User: Which surface of the Cro-like repressor protein does this antibody Fv cover?

The target sequence: MTDLRDKYVEVVNHFGNQHKTAEALGCSQPLVWKWVNEKSDISPILALRAQKASAGKFKASELSPELAEFAGMIIH

The starting Fv: VH: QVELVQSGAEVKKPGESLKISCKGSGYTFTNHPIGWVRQAPGKGLEWMGEINTLLDTTEYSPSFQGQVTISADKSISTAYLQWSSLKASDTAMYYCARFQTKRSPEDYWGQGTLVTVSS VL: DIALTQPASVSGSPGQSITISCTGTSSDGVRFDYVSWYQQHPGKAPKLMIYEDSKRPSGVSNRFSGSKSGNTASLTISGLQAEDEADYYCSSIPENTIYLVFGGGTKLTVL

Computed backbone of the complex, before any changes:
């Protein structure tokens, strides 16, 4: 079981479906499809939009490994 | 360890139906999509389509849409590729694969199923 | 119409470096993302050598390197060895698509 894929499925369920998720985040449905099929991870920018659009239900640092990695590099 | 084991070689005539299988083991089957790849004799690789084994949703290459059916039975961790009416041009090696993801940097491929369609 | 174009063949001598190109073309000008490279020896399933343009899976020699500039990806094999003789395929999941595309393949001969 992949923790991150399951979080992306939860995001999609929150907004209703992949098309509604894409609309809420300002991206395309094929990109959302790639997240739930583990072809790509959500970008830091779109992860922040998901956090805002969900009123903080989803934390951007938990959706985006790239964002978490970037924060770690800056601290040092 | 992750393993994909395919059903054995098939010799068929044009117009016959066929369903070949790909059994996954060593991992949680619903965590990873399964794709099917065709390779005609002496030719290159062609992605045919992929099934999301969790959501039971299937996507096809435009070249194969309506030509084959991809399905899965998650209770036995098995994906399928099937034809309702084989053509001689369906003669090829067919691979199933679990492609690399952001979390799993390895591909896993079945051993292949040779399908020969001749009159 | 989306395609990945590779040279039909390349050759090199043991110890040399060679490069195999993979150029994406499309009528809509889409970006070719997540380029992977596969090695296939006769009678065997393909083996993943490079993913995400330039990353190597565990167990793949650092003699294999990948790069991408625009819609052209390159696989470079340094220190060429006899066992490198195989067919090589690039693949991509183009921007705004939900399907994978393979290149036509390149036969590498080690002379």
């Amino acid at each position: 079981m992949t923790d991150l894929r399951d979080k992306y499925v939860e995001v999609v369920n929150h907004f209703g479906n992949q098309h509604k998720t894409a609309e809420a985040l300002g991206c395309s449905q094929p990109l959302v499809w790639k997240w739930v099929n583990e072809k790509s991870d959500i970008s830091p920018i779109l992860a922040l939009r998901a956090q805002k659009a969900s009123a903080g239900k989803f934390k951007a640092s938990e959706l985006s490994p790239e964002l978490a990695e970037f924060a770690g590099m800056i601290i040092h | 360890q992750v393993e994909l084991v395919q059903s054995g070689a098939e010799v068929k005539k044009p117009g016959e139906s066929l369903k070949i299988s790909c059994k996954g083991s060593g991992y949680t089957f619903t965590n990873h999509p399964i794709g099917w790849v065709r390779q005609a004799p002496g030719k290159g690789l062609e992605w045919m389509g992929e099934i999301n084994t969790l959501l039971d949703t299937t996507e096809y290459s435009p070249s194969f849409q309506g030509q084959v059916t991809i399905s899965a039975d998650k209770s036995i961790s098995t994906a399928y590729l099937q034809w309702s009416s084989l053509k001689a041009s369906d003669t090829a090696m067919y691979y199933c694969a679990r492609f690399q993801t952001k979390r799993s940097p390895e591909d896993y491929w079945g051993q292949g199923t040779l399908v020969t369609v001749s009159s | 119409d989306i395609a990945l174009t590779q040279p039909a063949s390349v050759s090199g001598s043991p110890g040399q470096s060679i490069t195999i190109s993979c150029t994406g073309t499309s009528s809509d000008g889409v970006r070719f993302d997540y380029v992977s490279w596969y090695q296939q020896h006769p009678g065997k399933a393909p083996k993943l050598m490079i993913y995400e343009d330039s990353k190597r899976p565990s167990g793949v020699s650092n003699r294999f390197s990948g790069s991408k500039s625009g819609n052209t990806a390159s696989l470079t094999i340094s220190g060429l060895q006899a066992e490198d003789e195989a067919d090589y395929y690039c693949s991509s999941i183009p921007e705004n698509t939900i399907y994978l595309v393979f290149g036509g393949g390149t036969k590498l001969t080690v002379l």

Reply: The site takes in the target's N-terminal end, neighbouring helical surfaces and an adjoining loop, and it mixes hydrophobic, polar and charged side chains. All structures here are computer models, and every effect on binding is predicted from them rather than measured.

H: and L: mark the binder's heavy and light chains, and target residues have no prefix. Numbering is sequential along each chain.

User: What happens with H:lysine 102 to arginine, in CDR-H3?

Reply: The modelled interaction gets weaker than that of the start, which is our reference, meaning the best design so far. Neither version settles reliably on the target, so there are no trustworthy contacts to compare. Keeping the positive charge is apparently not enough.

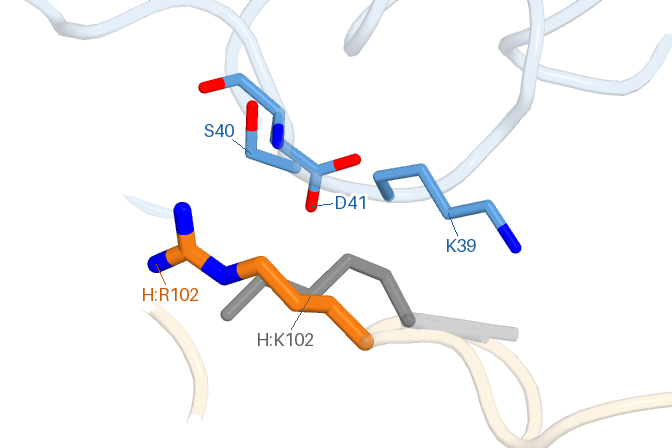
H:lysine 102 to arginine, with the old side chain in gray, the new one in orange and target residues Lys39, Ser40 and Asp41 in blue. Each close-up shows one of several predicted models, with close polar atoms joined by dashes; the text follows the consensus of the predictions, so the two can differ.

User: And H:phenylalanine 99 to tyrosine, in the same loop?

Reply: This weakens the modelled interaction. Tyrosine adds only a hydroxyl to the ring, but with the pose uncertain before and after, there is no telling what that group meets.

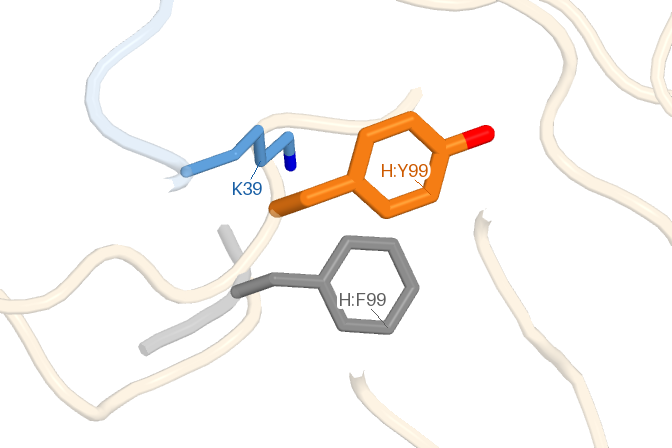
H:phenylalanine 99 to tyrosine, shown with the target's Lys39.

User: What about H:glutamate 50 to alanine, in CDR-H2?

Reply: The predicted interaction comes out weaker. Alanine removes a carboxylate that could pair with a positive group, although neither model is dependable enough to show such a loss.

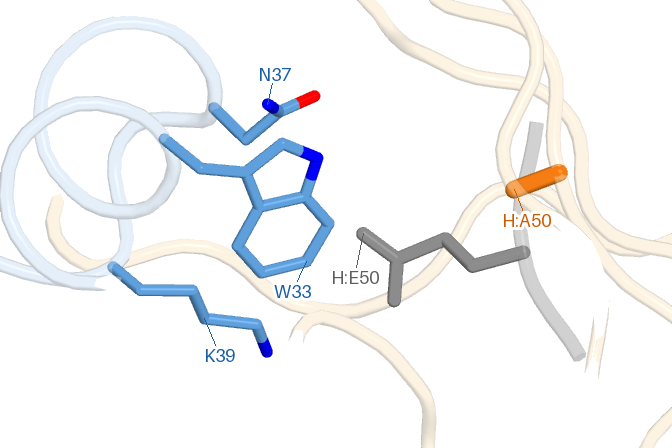
H:glutamate 50 to alanine, with target residues Trp33, Asn37 and Lys39.

User: How does H:glutamate 59 to leucine, also in CDR-H2, fare?

Reply: It gives a weaker modelled interaction. A hydrophobic side chain replaces an acid, and the binder's placement stays unresolved.

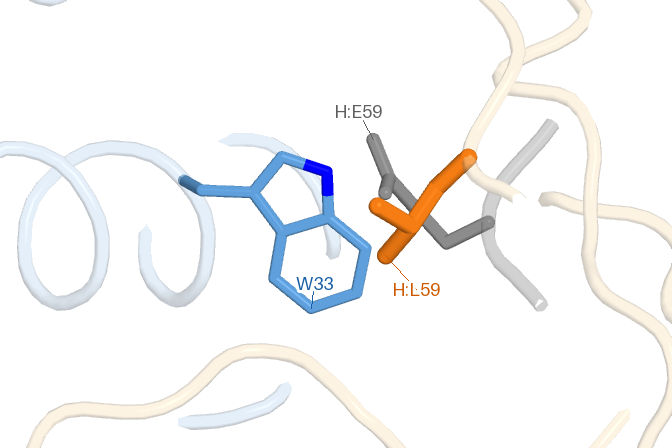
H:glutamate 59 to leucine, shown with the target's Trp33.

User: Back in CDR-H3, what does H:arginine 103 to histidine do?

Reply: The computed interaction weakens. Histidine is shorter and mostly neutral, so reach or charge might matter, but no reliable contacts confirm that.

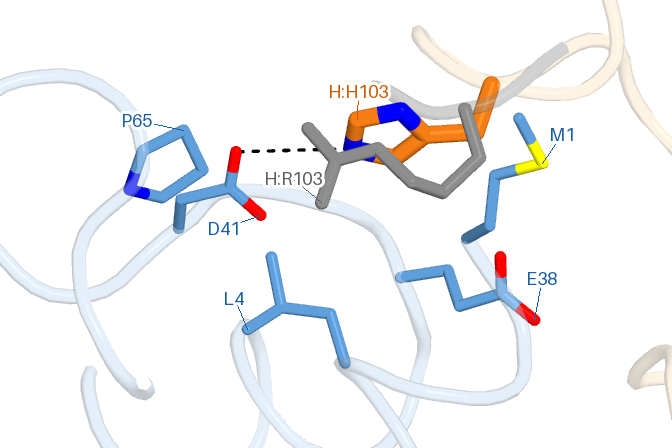
H:arginine 103 to histidine, with target residues including Leu4, Glu38 and Asp41.

User: And L:isoleucine 98 to leucine, in CDR-L3?

Reply: The modelled interaction is weaker, even though the mutation only moves a branch along the side chain. The geometry is too uncertain to say why.

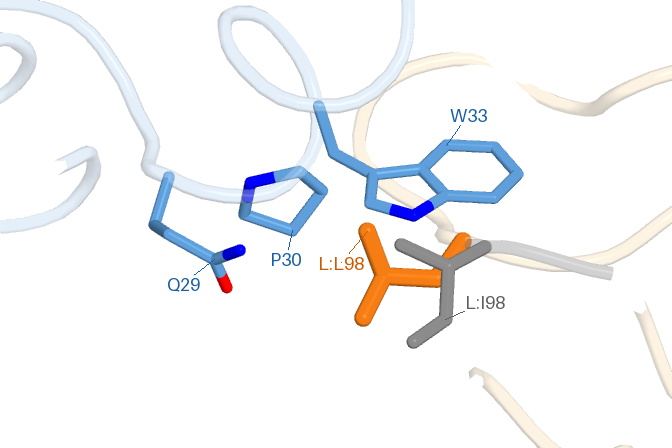
L:isoleucine 98 to leucine, with the target's Gln29, Pro30 and Trp33.

User: What comes of H:arginine 103 to tyrosine?

Reply: A weaker predicted interaction. Tyrosine offers bulk and a hydrogen-bonding tip without the charge, and the Fv still has no well-defined position.

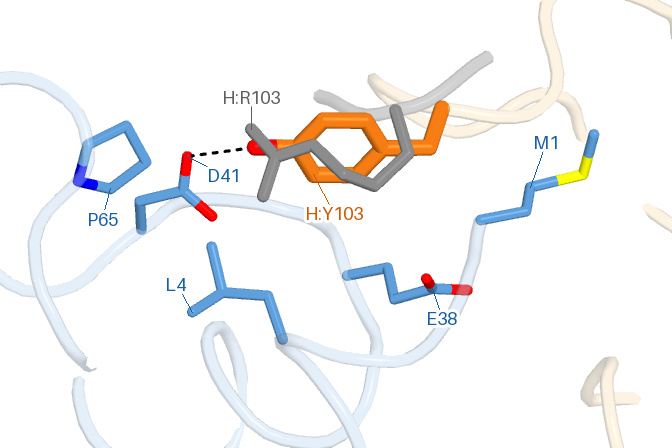
H:arginine 103 to tyrosine, with target residues including Glu38, Asp41 and Pro65.

User: How about H:asparagine 31 to leucine, in CDR-H1?

Reply: The modelled interaction loses strength. Leucine is similar in size but lacks the amide's ability to hydrogen bond. Neither structure is firm enough to identify a partner.

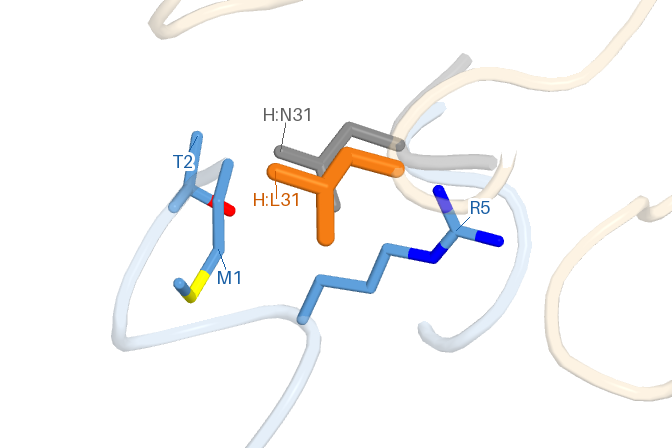
H:asparagine 31 to leucine, with the target's Met1, Thr2 and Arg5.

User: And H:asparagine 52 to isoleucine, in CDR-H2?

Reply: The interaction is predicted to weaken. A polar amide gives way to a branched hydrocarbon, and where this variant sits on the target is doubtful.

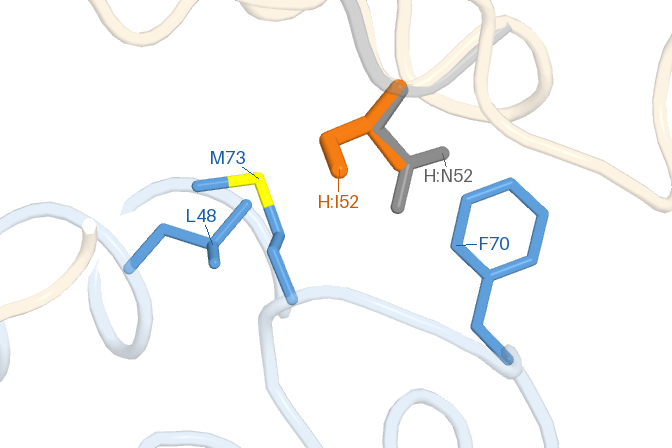
H:asparagine 52 to isoleucine, with the old binder laid onto the new pose and target residues Leu48, Phe70 and Met73.

User: What does H:arginine 103 to phenylalanine give?

Reply: The modelled interaction gets weaker, so the start remains the reference. Histidine, tyrosine and phenylalanine all fall short of arginine, which suggests a preference for a flexible, positive side chain, though none yields a dependable pose.

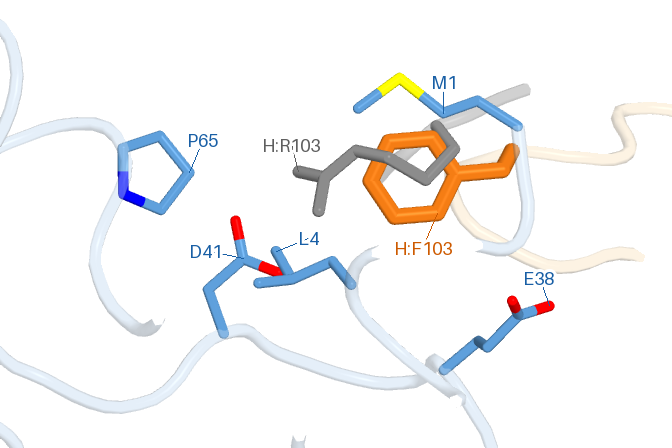
H:arginine 103 to phenylalanine, with target residues including Met1, Glu38 and Asp41.

User: What about H:leucine 54 to tyrosine, in CDR-H2?

Reply: The modelled interaction gets stronger, and this variant becomes the reference. With leucine the binder has no reliable placement, whereas H:Tyr54 now lies against Arg5 and Val9 on the target's N-terminal helix. A broad aromatic ring can rest along an arginine while reaching a small hydrophobic neighbour, which plausibly helps anchor the loop.

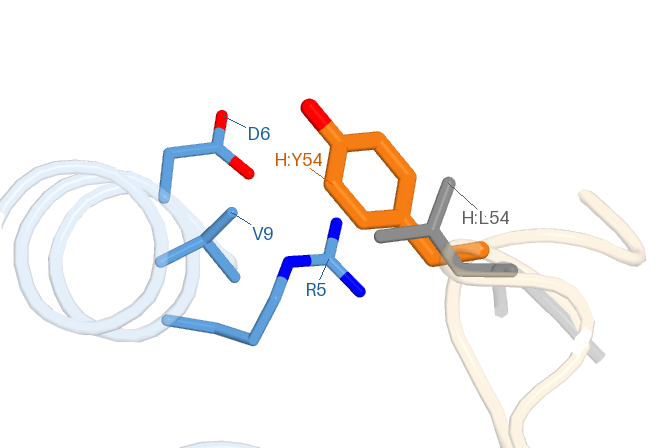
H:leucine 54 to tyrosine, with the target's Arg5, Asp6 and Val9.

User: On that background, what does H:proline 33 to asparagine do in CDR-H1?

Reply: It strengthens the predicted interaction and joins H:Tyr54 in the reference. Proline only grazes the target's Asn37, while H:Asn33 makes a hydrogen bond to it. An amide can both donate and accept, so the gain probably comes from giving Asn37 a polar partner. Releasing proline's backbone constraint may also contribute.

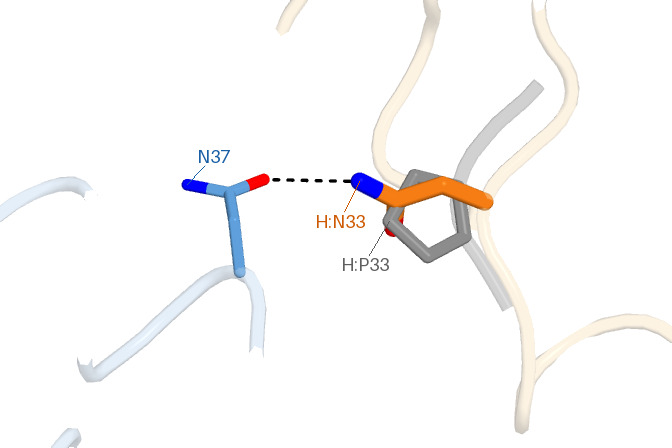
H:proline 33 to asparagine, shown with the target's Asn37.

User: And H:lysine 102 to aspartate?

Reply: The modelled interaction becomes much weaker. In the reference, H:Lys102 forms a hydrogen bond between its backbone and that of Glu38, and it rests against Lys39, Ser40 and Asp41. With aspartate, the binder can no longer be placed with confidence. A short acid may cover this target loop poorly and be repelled by Glu38 and Asp41.

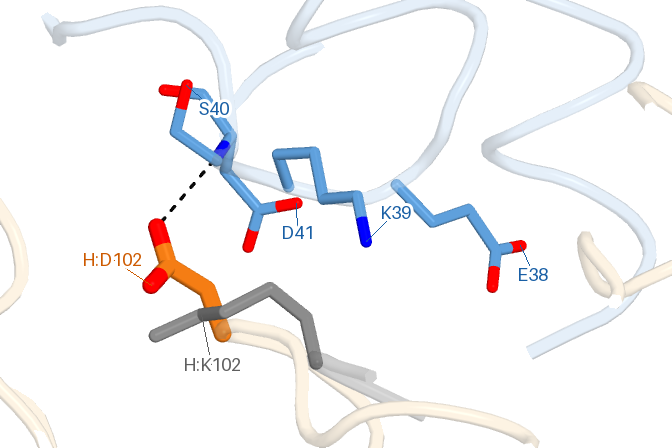
H:lysine 102 to aspartate, with target residues Glu38, Lys39, Ser40 and Asp41.

User: How does H:leucine 55 to glutamate, in CDR-H2, turn out?

Reply: It greatly weakens the computed interaction. Both side chains sit against the target's Val9 and Val36, and H:Tyr54 even regains a contact with Val9 that the current reference lacks. The likely problem is chemical: valines suit leucine but offer a carboxylate nothing in exchange for the water it sheds.

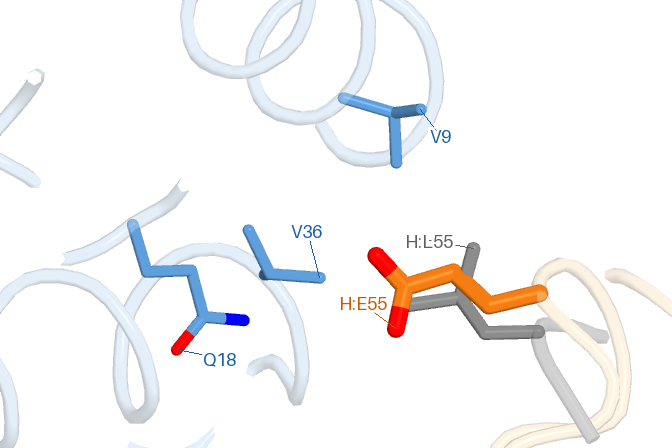
H:leucine 55 to glutamate, with the target's Val9, Gln18 and Val36.

User: What happens with H:glutamate 59 to histidine?

Reply: The modelled interaction is far weaker. Histidine keeps glutamate's packing against Trp33 and adds a hydrogen bond to it, while H:Tyr54 picks up Val9. However, H:Lys102 loses its backbone bond to Glu38. That loss may outweigh the local gain, so a new hydrogen bond has to be judged alongside the rest of the interface.

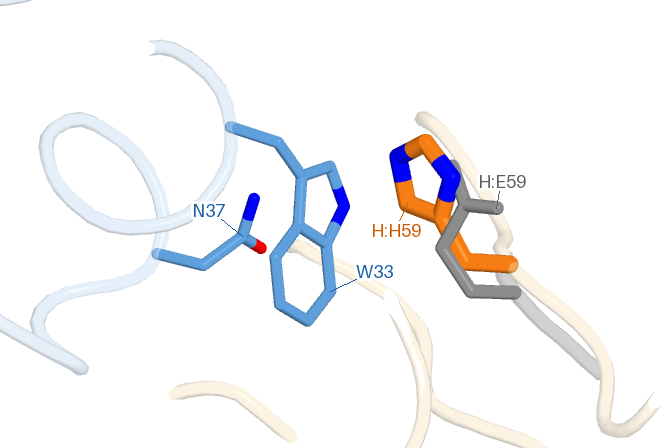
H:glutamate 59 to histidine, with the target's Trp33 and Asn37.

User: And H:asparagine 31 to histidine?

Reply: This round yields a weaker predicted interaction. Asparagine nestles against Thr2, whereas histidine gives that up and merely brushes Arg5 and Glu38. Together with the leucine result, this suggests that a compact polar residue fits here.

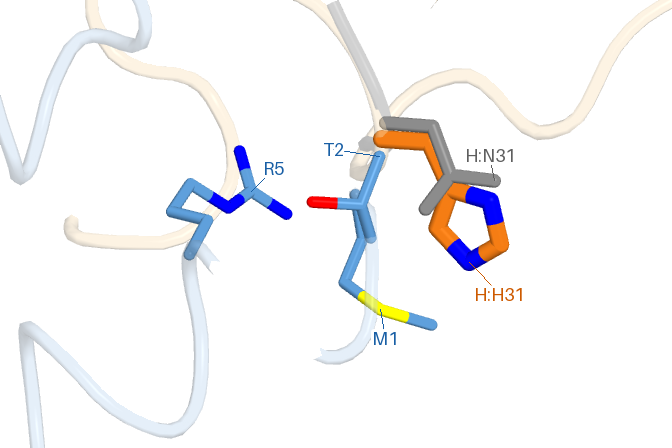
H:asparagine 31 to histidine, with the target's Met1, Thr2 and Arg5.

User: What about H:lysine 102 to asparagine?

Reply: The modelled interaction weakens sharply. Asparagine touches Asp41 and hydrogen bonds to it, but lacks lysine's backbone bond to Glu38 and its packing against Lys39 and Ser40. Elsewhere, H:Asn31 leaves Thr2, while H:Arg103 gains salt bridges to Asp3 and Glu38 and a contact with Leu4. These additions apparently cannot make up for the altered fit along the target loop.

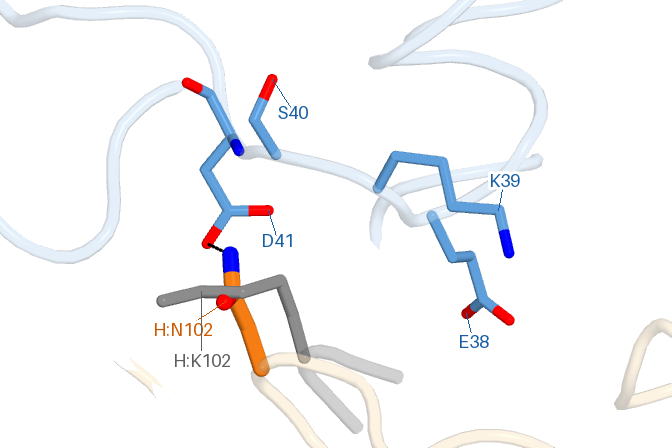
H:lysine 102 to asparagine, with target residues Glu38, Lys39, Ser40 and Asp41.

User: How does L:isoleucine 98 to threonine fare?

Reply: The modelled interaction grows stronger, and the mutation enters the reference. Like isoleucine, threonine lies against Pro30 and Trp33. Elsewhere, H:Tyr54 gains contact with Val9 and L:Tyr34 with the target's Lys34, while L:Pro94 loses a backbone hydrogen bond to that lysine.

The unchanged local partners do not explain the gain. One possibility is that threonine, which is smaller but keeps the branch near the backbone that leucine lacks, lets the surrounding loops settle better.

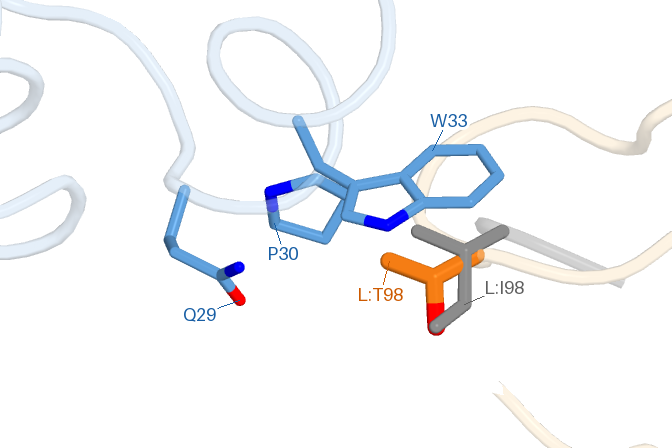
L:isoleucine 98 to threonine, with the target's Gln29, Pro30 and Trp33.

User: Which design ranks highest overall?

Reply: The one combining H:leucine 54 to tyrosine, H:proline 33 to asparagine and L:isoleucine 98 to threonine. Its modelled interaction is much stronger than that of the start, and its interface is predicted with moderate confidence.

Its sequence: VH: QVELVQSGAEVKKPGESLKISCKGSGYTFTNHNIGWVRQAPGKGLEWMGEINTYLDTTEYSPSFQGQVTISADKSISTAYLQWSSLKASDTAMYYCARFQTKRSPEDYWGQGTLVTVSS VL: DIALTQPASVSGSPGQSITISCTGTSSDGVRFDYVSWYQQHPGKAPKLMIYEDSKRPSGVSNRFSGSKSGNTASLTISGLQAEDEADYYCSSIPENTTYLVFGGGTKLTVL

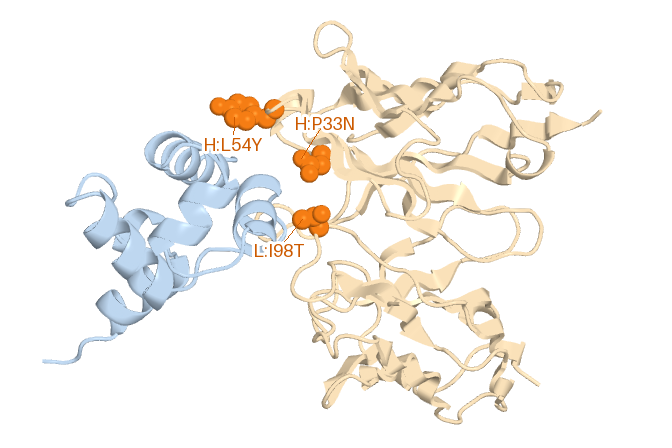
The whole final complex, with the target in pale blue, the binder in pale orange and the side chains that differ from the start as orange spheres.

User: So what does this target want from a binder?

Reply: The predictions favor an aromatic ring at H:54 against Arg5 and Val9, beside a hydrophobic H:Leu55 over Val9 and Val36. They also favor small amides: H:Asn33 and H:Asn52 both hydrogen bond to Asn37, H:Asn52 also reaches the backbone of Val36, and H:Asn31 rests on Thr2.

Along the target's charged loop, they favor complementary charges. In the final model H:Glu50 forms a salt bridge with Lys39 and H:Arg103 with Asp41, which may be why replacing either does poorly. Lysine outranks every alternative tried at H:102, although its earlier contacts are not evident in that model.

Around Pro30 and Trp33, the preference is for a small, branched threonine at L:98, with H:Glu59 kept against Trp33. L:Tyr34, L:Ile93 and the backbone of L:Thr97 engage the target's Lys34, but no mutation tests them.

The predictions argue against acids at H:55 or H:102, rings in place of H:Arg103, hydrophobic replacements for H:Asn31 or H:Asn52, and new hydrogen bonds that come at the cost of the fit along Glu38 to Asp41.